# Nanobody design against a Cytophagales HTH LytTR-type domain-containing protein

Target sequence: MTTTLPLPHLHFKHHLPFPVQDVMRLDGKGNYTVLTLSDGTQFLSSRSLGIYETIFPESFFRVHKGCIINLEFLQDLDAERHLAILNDGAEVSVSRRRWPELKVRFTD

Starting nanobody, numbered sequentially along the chain: EVQLVESGGGVVQPGGSLRLSCAASGSISSDYIMAWYRQAPGKQRELVALINSDGGTGSADSVKGRFTISRVNAKDTVYLQMNSLRPEDTALYYCYMQQGRGSGFVQYWGQGTLVTVSS

A model of the two together, with the target as the first chain:
């Protein structure tokens, strides 16, 4: 069975010159995205965050309108400040709307 | 190999204008992004504006409406037109290029050009 996807973002997957699993977080800056890799390297993309949200696997979680994190790199949560703490020590704000689901994903 | 040379920095009063230039030379692919970053004393380097090889642009919210990135006539030179300058725009401005290389990518940085906005 062949699925036809008229979505232009399917043409973008081959433009990532690294495995998706190496991506620790994505930060949207207007019409562009900064992808931070596990080695600290930052890759600049002229594509919006929303395009990456549609093509990245479910291990990637949108914590607010400007940021997606890779749950494989989530180390801890700070409930008092509503922060996700990544393996490199980075602290990422989590919106009130997204917090309950993130807690469920983390405690399992 | 790519080399990036910035120019155009200087001292201006608030409300003034400057135009930065970045000339790229070397092995430049058809699939690249060029950008301007800036770094103020004691702060982290931040993206200011970008232009991709097909002419699409983006800019930081803090400079939107005041700074314009452009490229001239298939040259590998980009400009940053900076208008309505404010003291908080004072920084070292770096030219940046990112391009594909084989199955990966490479990044190049210029040496920086200083912009000082003070009365």
């Amino acid at each position: 069975m062949t699925t036809t996807l008229p979505l232009p973002h399917l043409h973008f997957k081959h433009h990532l010159p690294f495995p998706v699993q190496d991506v620790m977080r994505l930060d949207g800056k207007g019409n562009y995205t900064v992808l931070t890799l596990s080695d600290g390297t930052q890759f600049l993309s002229s594509r919006s965050l929303g395009i990456y949200e549609t093509i990245f696997p479910e291990s990637f979680f949108r914590v607010h309108k400007g940021c997606i994190i890779n749950l494989e790199f989530l180390q801890d949560l700070d409930a008092e400040r509503h922060l996700a703490i990544l393996n490199d020590g980075a602290e990422v704000s989590v919106s009130r709307r997204r917090w309950p689901e993130l807690k469920v994903r983390f405690t399992d | 190999e790519v080399q990036l040379v910035e120019s155009g920095g200087g001292v201006v009063q608030p409300g003034g204008s400057l135009r930065l230039s970045c000339a790229a030379s070397g092995s430049i692919s058809s699939d690249y992004i060029m950008a301007w970053y800036r770094q103020a004393p004691g702060k982290q380097r931040e993206l200011v504006a970008l232009i991709n090889s097909d002419g699409g642009t983006g800019s930081a919210d803090s400079v939107k409406g005041r700074f314009t990135i452009s490229r001239v006539n298939a040259k590998d030179t980009v400009y940053l037109q900076m208008n309505s300058l404010r003291p908080e725009d004072t920084a070292l401005y770096y030219c940046y290029m990112q391009q594909g290389r084989g199955s990966g990518f490479v990044q190049y940085w210029g040496q920086g050009t200083l912009v000082t906005v003070s009365s």

All structures and outcomes here are computed predictions, not measurements.

## 1. Thr57Pro

With Thr57Pro in CDR2, the candidate is superior to the start by the score and becomes the working design. The threonine has no consistent contact, and proline only grazes target Tyr32. Elsewhere, binder Ile33 gains packing on that tyrosine, and framework Tyr37 gains a hydrogen bond to target Gln42. Proline restricts the backbone, so it may help by settling the loop.

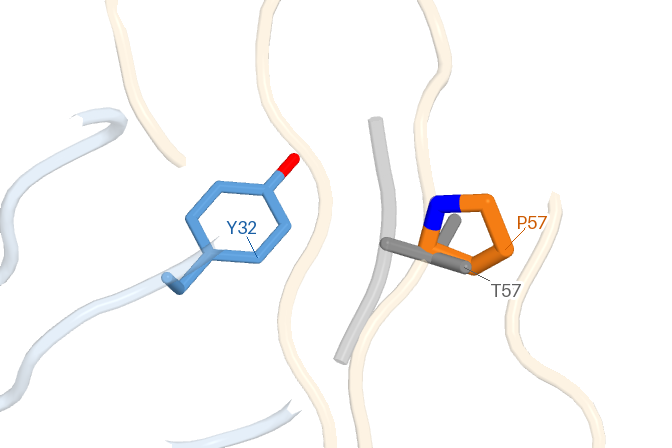
Thr57Pro beside target Tyr32, with the old side chain gray, the new one orange and target residues blue. In every panel, a dashed line is a polar contact in that particular model; the text follows the consensus of the predictions, so the two can differ.

## 2. Gly55Asn

Gly55Asn, also in CDR2, is predicted to be harmless but no help, and is not kept. Where glycine had no stable contact, asparagine lies against target Tyr32 and hydrogen-bonds to the backbone of target Ser46. Binder Asn52 loses its own bond to that serine, so gain and loss may cancel.

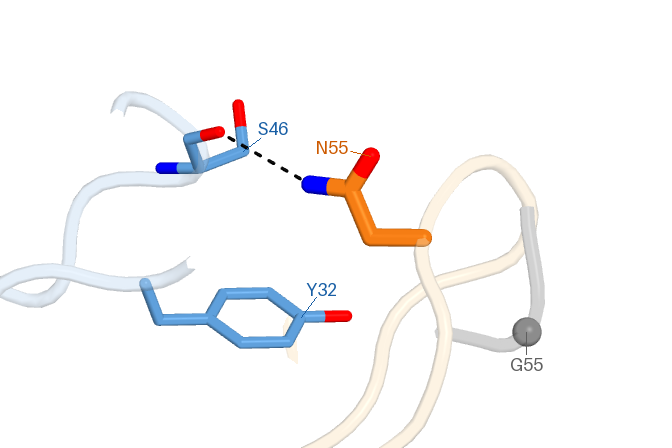
Gly55Asn with target Tyr32 and Ser46.

## 3. Ile33His/Gly58Phe/Gln107Asn

Ile33His/Gly58Phe/Gln107Asn is far inferior by the score and is dropped. No reliable complex is predicted. In the working design, CDR1 Ile33 packs against target Tyr32, Leu44 and Ser45, CDR2 Gly58 skims target Lys29 and Tyr32, and CDR3 Gln107 bonds to the backbone of target Gln42. Added polarity, added bulk or a shorter reach, respectively, could each be responsible.

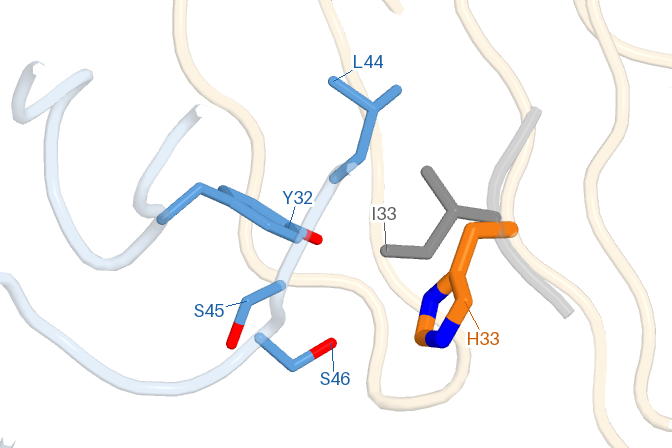
Ile33His laid onto the earlier pose, with target Tyr32, Leu44, Ser45 and Ser46.

## 4. Ile33Met/Leu50Phe/Phe105Tyr

Ile33Met/Leu50Phe/Phe105Tyr is expected to be a much weaker binder and is discarded. Its placement on the target is uncertain. Binder Ile33 and CDR2 Leu50 normally share target Tyr32 and Leu44, while CDR3 Phe105 rests on target Pro17, Phe18, Thr41 and Phe43. All three replacements remain largely hydrophobic, which suggests that shape matters too.

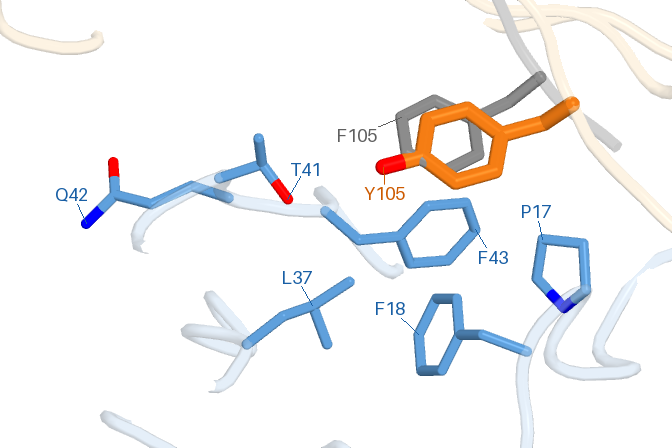
Phe105Tyr among target Pro17, Phe18, Leu37, Thr41, Gln42 and Phe43.

## 5. Ile33Ser

Ile33Ser alone is predicted to be very harmful, so isoleucine stays. Packing on target Tyr32, Leu44 and Ser45 shrinks to a glancing contact with Leu44, and binder Asn52 loses its bond to target Ser46. A small, polar serine apparently cannot cover this mostly hydrophobic patch.

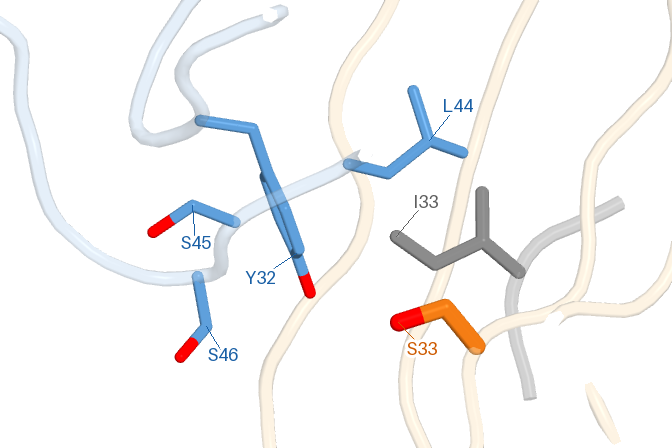
Ile33Ser facing target Tyr32, Leu44, Ser45 and Ser46.

## 6. Leu50Phe/Tyr96Asn/Gly104Pro

The candidate carrying Leu50Phe/Tyr96Asn/Gly104Pro is greatly inferior by the score and is set aside. It finds no dependable binding position. Binder Leu50 and CDR3 Tyr96 both pack on target Leu44, and the swaps enlarge one while making the other small and polar. Proline may also constrain CDR3 where Gly104 brushes target Pro17.

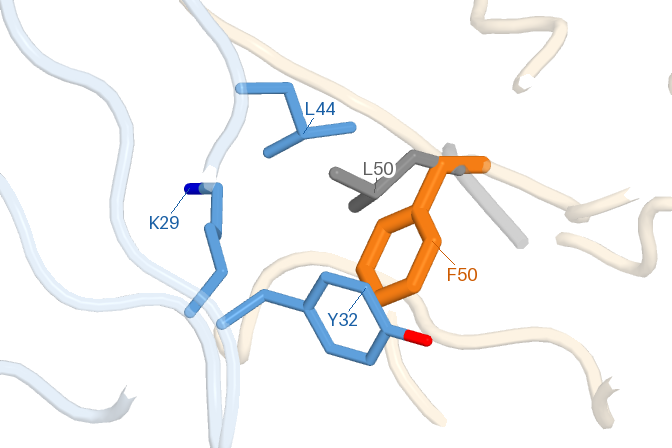
Leu50Phe near target Lys29, Tyr32 and Leu44.

## 7. Ile33Val/Pro57Met/Tyr96Phe

Much weaker binding is expected from Ile33Val/Pro57Met/Tyr96Phe, and the working design stands. Binder Val33 keeps target Leu44 but loses Tyr32 and Ser45. Met57 gives up proline's light touch on target Tyr32, and the backbone of binder Asn52 no longer bonds to that ring's residue. Phe96 packs on target Leu44 as tyrosine did, so the visible losses center on target Tyr32.

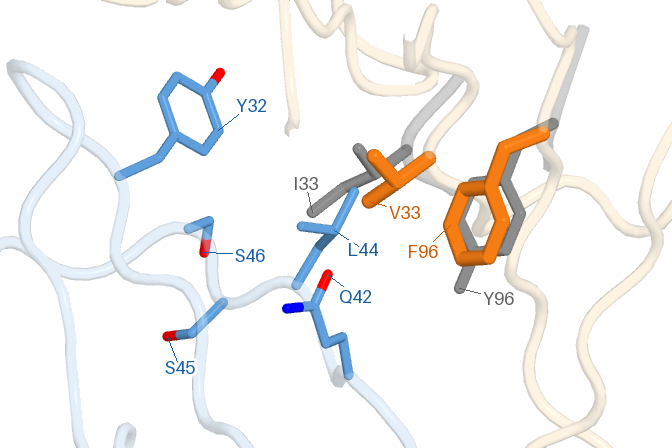
Ile33Val and Tyr96Phe with target Tyr32, Gln42, Leu44, Ser45 and Ser46.

## 8. Leu50Asn/Gly58Leu/Tyr96Thr

Leu50Asn/Gly58Leu/Tyr96Thr is predicted to be severely harmful and is rejected. The modelled docking is unreliable. Two binder side chains that cover target Leu44 give way to small polar ones, plausibly poor partners for a leucine. Meanwhile, Leu58 adds bulk where glycine sits close to target Lys29 and Tyr32.

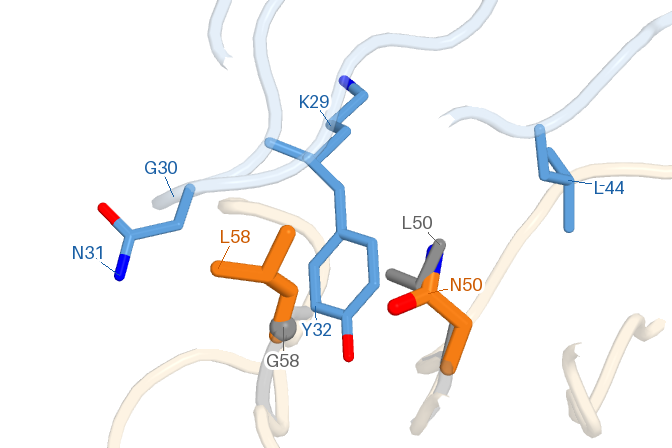
Leu50Asn and Gly58Leu laid onto the earlier pose, with target Lys29, Gly30, Asn31, Tyr32 and Leu44.

## 9. Leu50Tyr/Ser59Pro/Phe105Met

By the score, Leu50Tyr/Ser59Pro/Phe105Met is far inferior, and it is not kept. No trustworthy arrangement emerges. Tyrosine may be too large for binder Leu50's place on target Tyr32 and Leu44, and methionine lacks the flat ring that Phe105 lays against target Pro17 and Phe43. CDR2 Ser59 only brushes target Lys29, but proline there could distort the backbone.

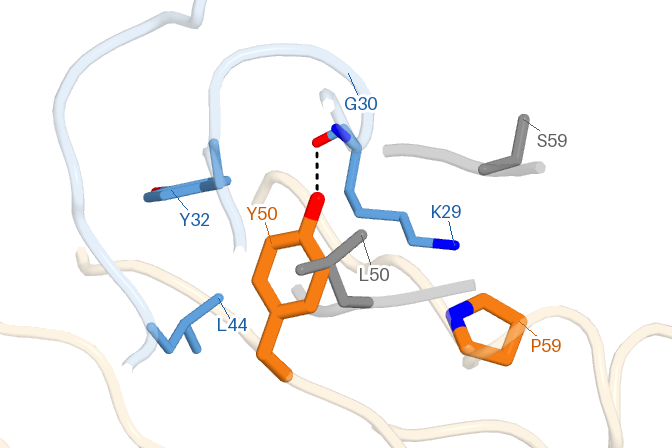
Leu50Tyr and Ser59Pro near target Lys29, Gly30, Tyr32 and Leu44.

## 10. Ile33Val

Ile33Val by itself is expected to give a weaker binder and is dropped. Valine still packs on target Leu44 but, one carbon smaller, no longer does so on Tyr32 or Ser45. The penalty is milder than serine's, suggesting that both hydrophobicity and reach count. It is also milder than in candidate 7, so the other swaps there probably added to the damage.

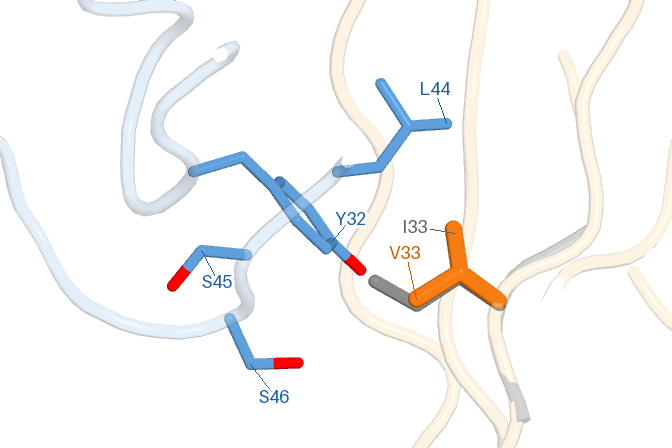
Ile33Val facing target Tyr32, Leu44, Ser45 and Ser46.

## 11. Leu50Tyr/Gln98Met/Gln107Asp

Leu50Tyr/Gln98Met/Gln107Asp is predicted to do great harm and is discarded. The binder cannot be placed with confidence. CDR3 Gln98 packs on target Phe43 and Leu44 and bonds to the Leu44 backbone, while binder Gln107 bonds to the target Gln42 backbone. Methionine lacks the amide, and aspartate is shorter and cannot donate a hydrogen bond. The larger ring at binder position 50 may also contribute.

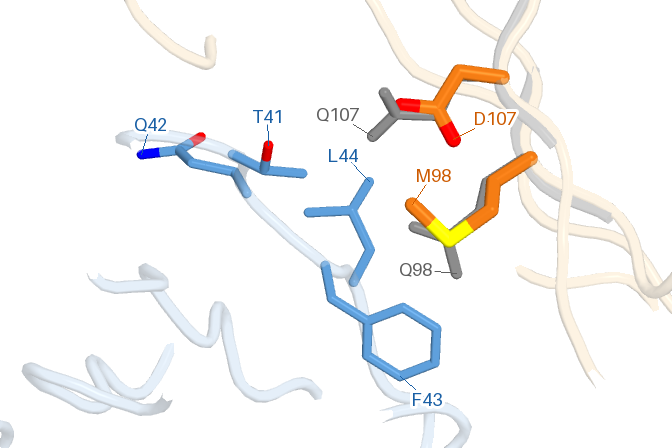
Gln98Met and Gln107Asp laid onto the earlier pose, with target Thr41, Gln42, Phe43 and Leu44.

## 12. Gly58Leu/Gln98Phe/Phe105Ile

A far weaker binder is expected with Gly58Leu/Gln98Phe/Phe105Ile, so nothing carries forward. The prediction offers no credible complex. Phenylalanine cannot reproduce binder Gln98's bond to target Leu44, isoleucine replaces the ring resting on target Phe43, and Leu58 may crowd target Tyr32. Their effects cannot be separated.

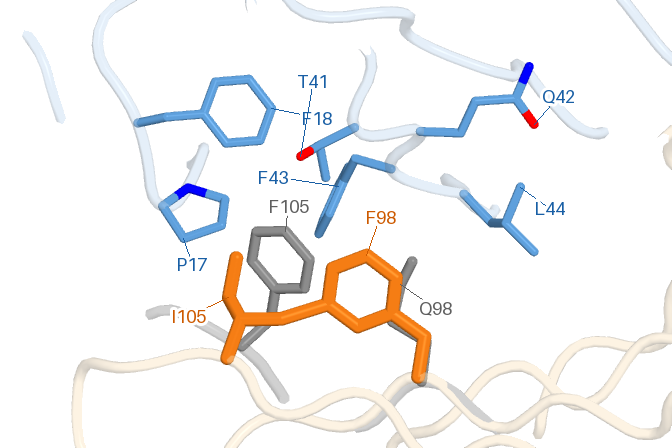
Phe105Ile and Gln98Phe laid onto the earlier pose, with target Pro17, Phe18, Thr41, Gln42, Phe43 and Leu44.

## 13. Gly104Trp

Gly104Trp in CDR3 is about level with the working design by the score and is not adopted. Glycine's faint contact with target Pro17 gives way to tryptophan packing on target Leu7. There seems to be room for a large ring, but the contacts do not explain why it brings no gain.

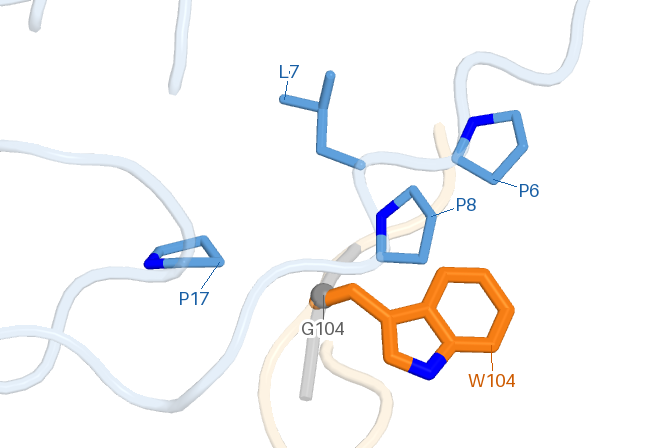
Gly104Trp with target Pro6, Leu7, Pro8 and Pro17.

## 14. Gln98Ala/Ser103Leu/Phe105Ile

Gln98Ala/Ser103Leu/Phe105Ile, all in CDR3, is predicted to be highly harmful and is dropped. No convincing binding mode remains. Alanine removes the side chain that grips target Phe43 and Leu44, and isoleucine removes the other ring contact with that phenylalanine. Binder Ser103 only skims target Pro17, so the other two swaps are likelier causes, though none is isolated.

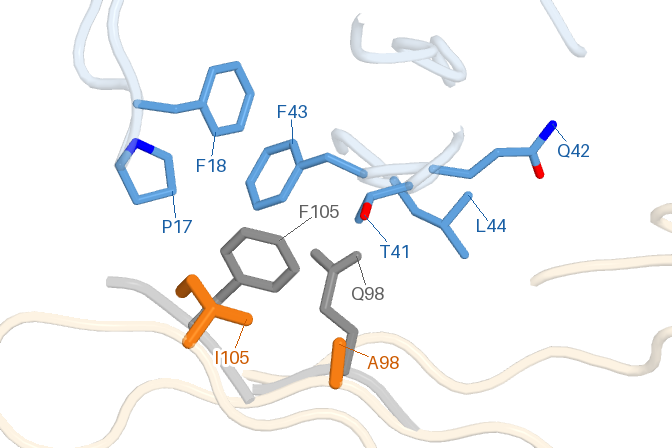
Phe105Ile and Gln98Ala laid onto the earlier pose, with target Pro17, Phe18, Thr41, Gln42, Phe43 and Leu44.

## 15. Ile51Thr/Gly55Asn/Gly58Ala

Ile51Thr/Gly55Asn/Gly58Ala, all in CDR2, is expected to be a stronger binder and becomes the working design. Binder Asn55 bonds to the backbones of target Asn31 and Ser46 and packs on Tyr32 and Ser46. Ala58 turns glycine's light touch on target Tyr32 into packing, while Thr51 grazes it as isoleucine did. These gains apparently outweigh the loss of binder Ile33's contact with target Ser45 and binder Asn52's bond to target Ser46. Gly55Asn alone was neutral, so the benefit seems to need at least one companion swap.

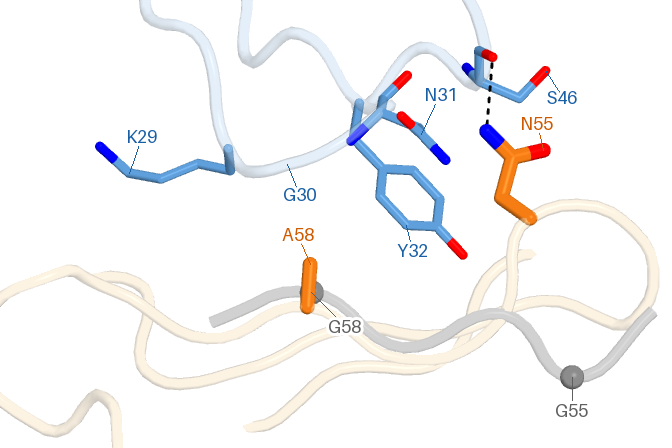
Gly55Asn and Gly58Ala with target Lys29, Gly30, Asn31, Tyr32 and Ser46.

## 16. Thr51Asn/Gly56Ala/Gln107Trp

Thr51Asn/Gly56Ala/Gln107Trp is markedly inferior by the score and is rejected. Its position on the target is unresolved. Binder Thr51 has little contact to lose, but the backbone of CDR2 Gly56 bonds to target Tyr32, perhaps in a shape alanine disfavors. Tryptophan also replaces the slender amide that reaches the backbone of target Gln42.

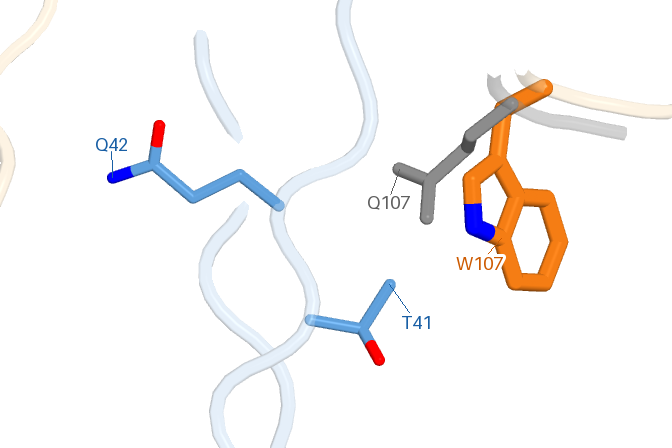
Gln107Trp laid onto the earlier pose, with target Thr41 and Gln42.

## 17. Tyr32Asn/Gly100Arg/Gly104Ala

Tyr32Asn/Gly100Arg/Gly104Ala is predicted to be helpful and becomes the working design. Binder positions 32 (CDR1) and 100 (CDR3) make no lasting contact before or after. Ala104 packs on target His9, whereas glycine brushed target Pro17. The binder also shifts: its Gln107 gains packing on target Leu5, and its Phe105 leaves target Phe18 and Thr41. Replacing two glycines may steady CDR3 against the target's N-terminal strand, but no single swap can be credited.

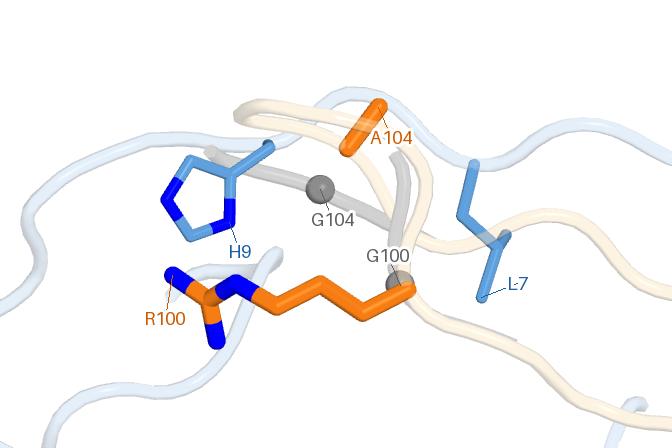
Gly104Ala and Gly100Arg with target Leu7 and His9.

## 18. Ala35Ser/Gly56Asn/Tyr108Trp

Weaker binding is expected for Ala35Ser/Gly56Asn/Tyr108Trp, which is not kept. CDR1 Ser35 grazes target Leu44 as alanine did, and Asn56 retains the backbone bond to target Tyr32. CDR3 Trp108 adds a bond to target Thr2 but loses packing on Thr4. Binder Ala58 gains target Lys29, yet binder Asn52 loses a bond to target Tyr32, and Asn55 loses its bond to target Asn31 and its packing on Tyr32. That loosening of CDR2 may explain the decline.

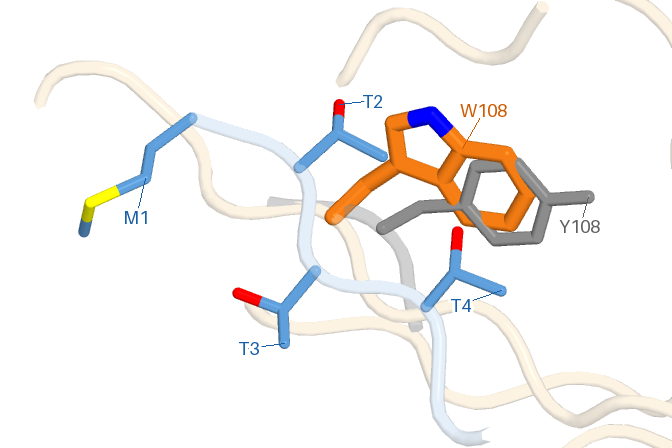
Tyr108Trp along target Met1, Thr2, Thr3 and Thr4.

## 19. Asn55Asp/Ala104Gly/Phe105Leu

Asn55Asp/Ala104Gly/Phe105Leu is far inferior by the score, leaving the working design unchanged. No reliable complex forms in the model. Aspartate cannot donate the hydrogen bonds that binder Asn55 may supply to the backbones of target Asn31 and Ser46. Glycine removes the methyl that meets target His9. Leucine could in principle keep binder Phe105's backbone bond to target Leu7, but lacks its ring for target Pro17 and Phe43.

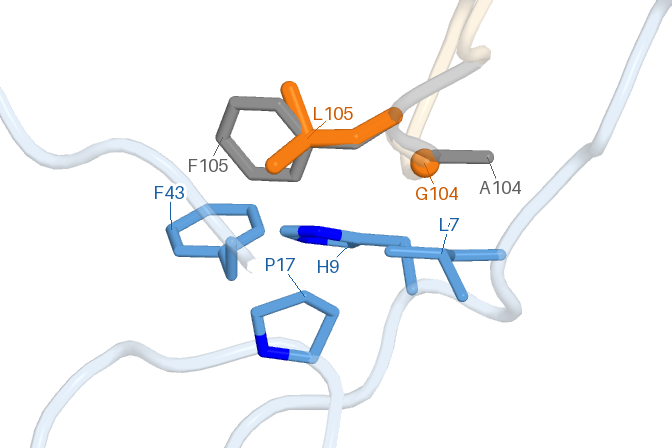
Phe105Leu and Ala104Gly laid onto the earlier pose, with target Leu7, His9, Pro17 and Phe43.

## Final design and what the target wants

The best design is candidate 17, carrying Tyr32Asn/Ile51Thr/Gly55Asn/Thr57Pro/Gly58Ala/Gly100Arg/Gly104Ala. It is far superior to the start by the score, and its interface is predicted with confidence.

Final sequence: EVQLVESGGGVVQPGGSLRLSCAASGSISSDNIMAWYRQAPGKQRELVALTNSDNGPASADSVKGRFTISRVNAKDTVYLQMNSLRPEDTALYYCYMQQRRGSAFVQYWGQGTLVTVSS

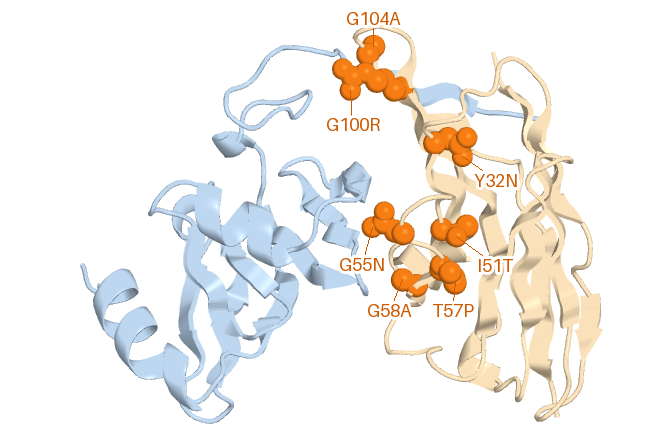
The final complex, with the target pale blue, the binder pale orange and side chains that differ from the start as orange spheres.

The predictions favor close hydrophobic cover of target Tyr32 and Leu44. Binder Ile33 has the clearest support, since valine is worse and serine much worse. Binder Leu50 shares this patch, and Tyr96 adds a ring against target Leu44. In CDR2, the favored arrangement surrounds target Tyr32 with Asn52, Gly56 and a small Ala58, supported by Pro57, while Asn55 bonds to the neighboring target backbone.

Along the target strand from Gln42 to Leu44, the predictions favor long, neutral amides at binder positions 98 and 107 to reach the backbone, with binder Tyr37 bonding to target Gln42. The ring of binder Phe105 covers target Pro17 and Phe43, and Ser103 and Ala104 meet target His9. The backbones of binder Phe105, Gln107, Trp109 and Gln111 pair with target Leu7, Leu5, Thr3 and Met1, respectively, like adjoining strands of a sheet.

The predictions argue against shrinking binder Ile33. They also disfavor aromatic or polar replacements for binder Leu50, bulk at 58, small polar residues at 96, and replacing Gly56, Gln98, Phe105 or Gln107, though these warnings rest only on combined swaps. Extra contact alone is not enough, as tryptophan at binder position 104 shows. The predicted gains come with Ile33, Leu50, Gln98, Phe105 and Gln107 left intact and the loops around them adjusted.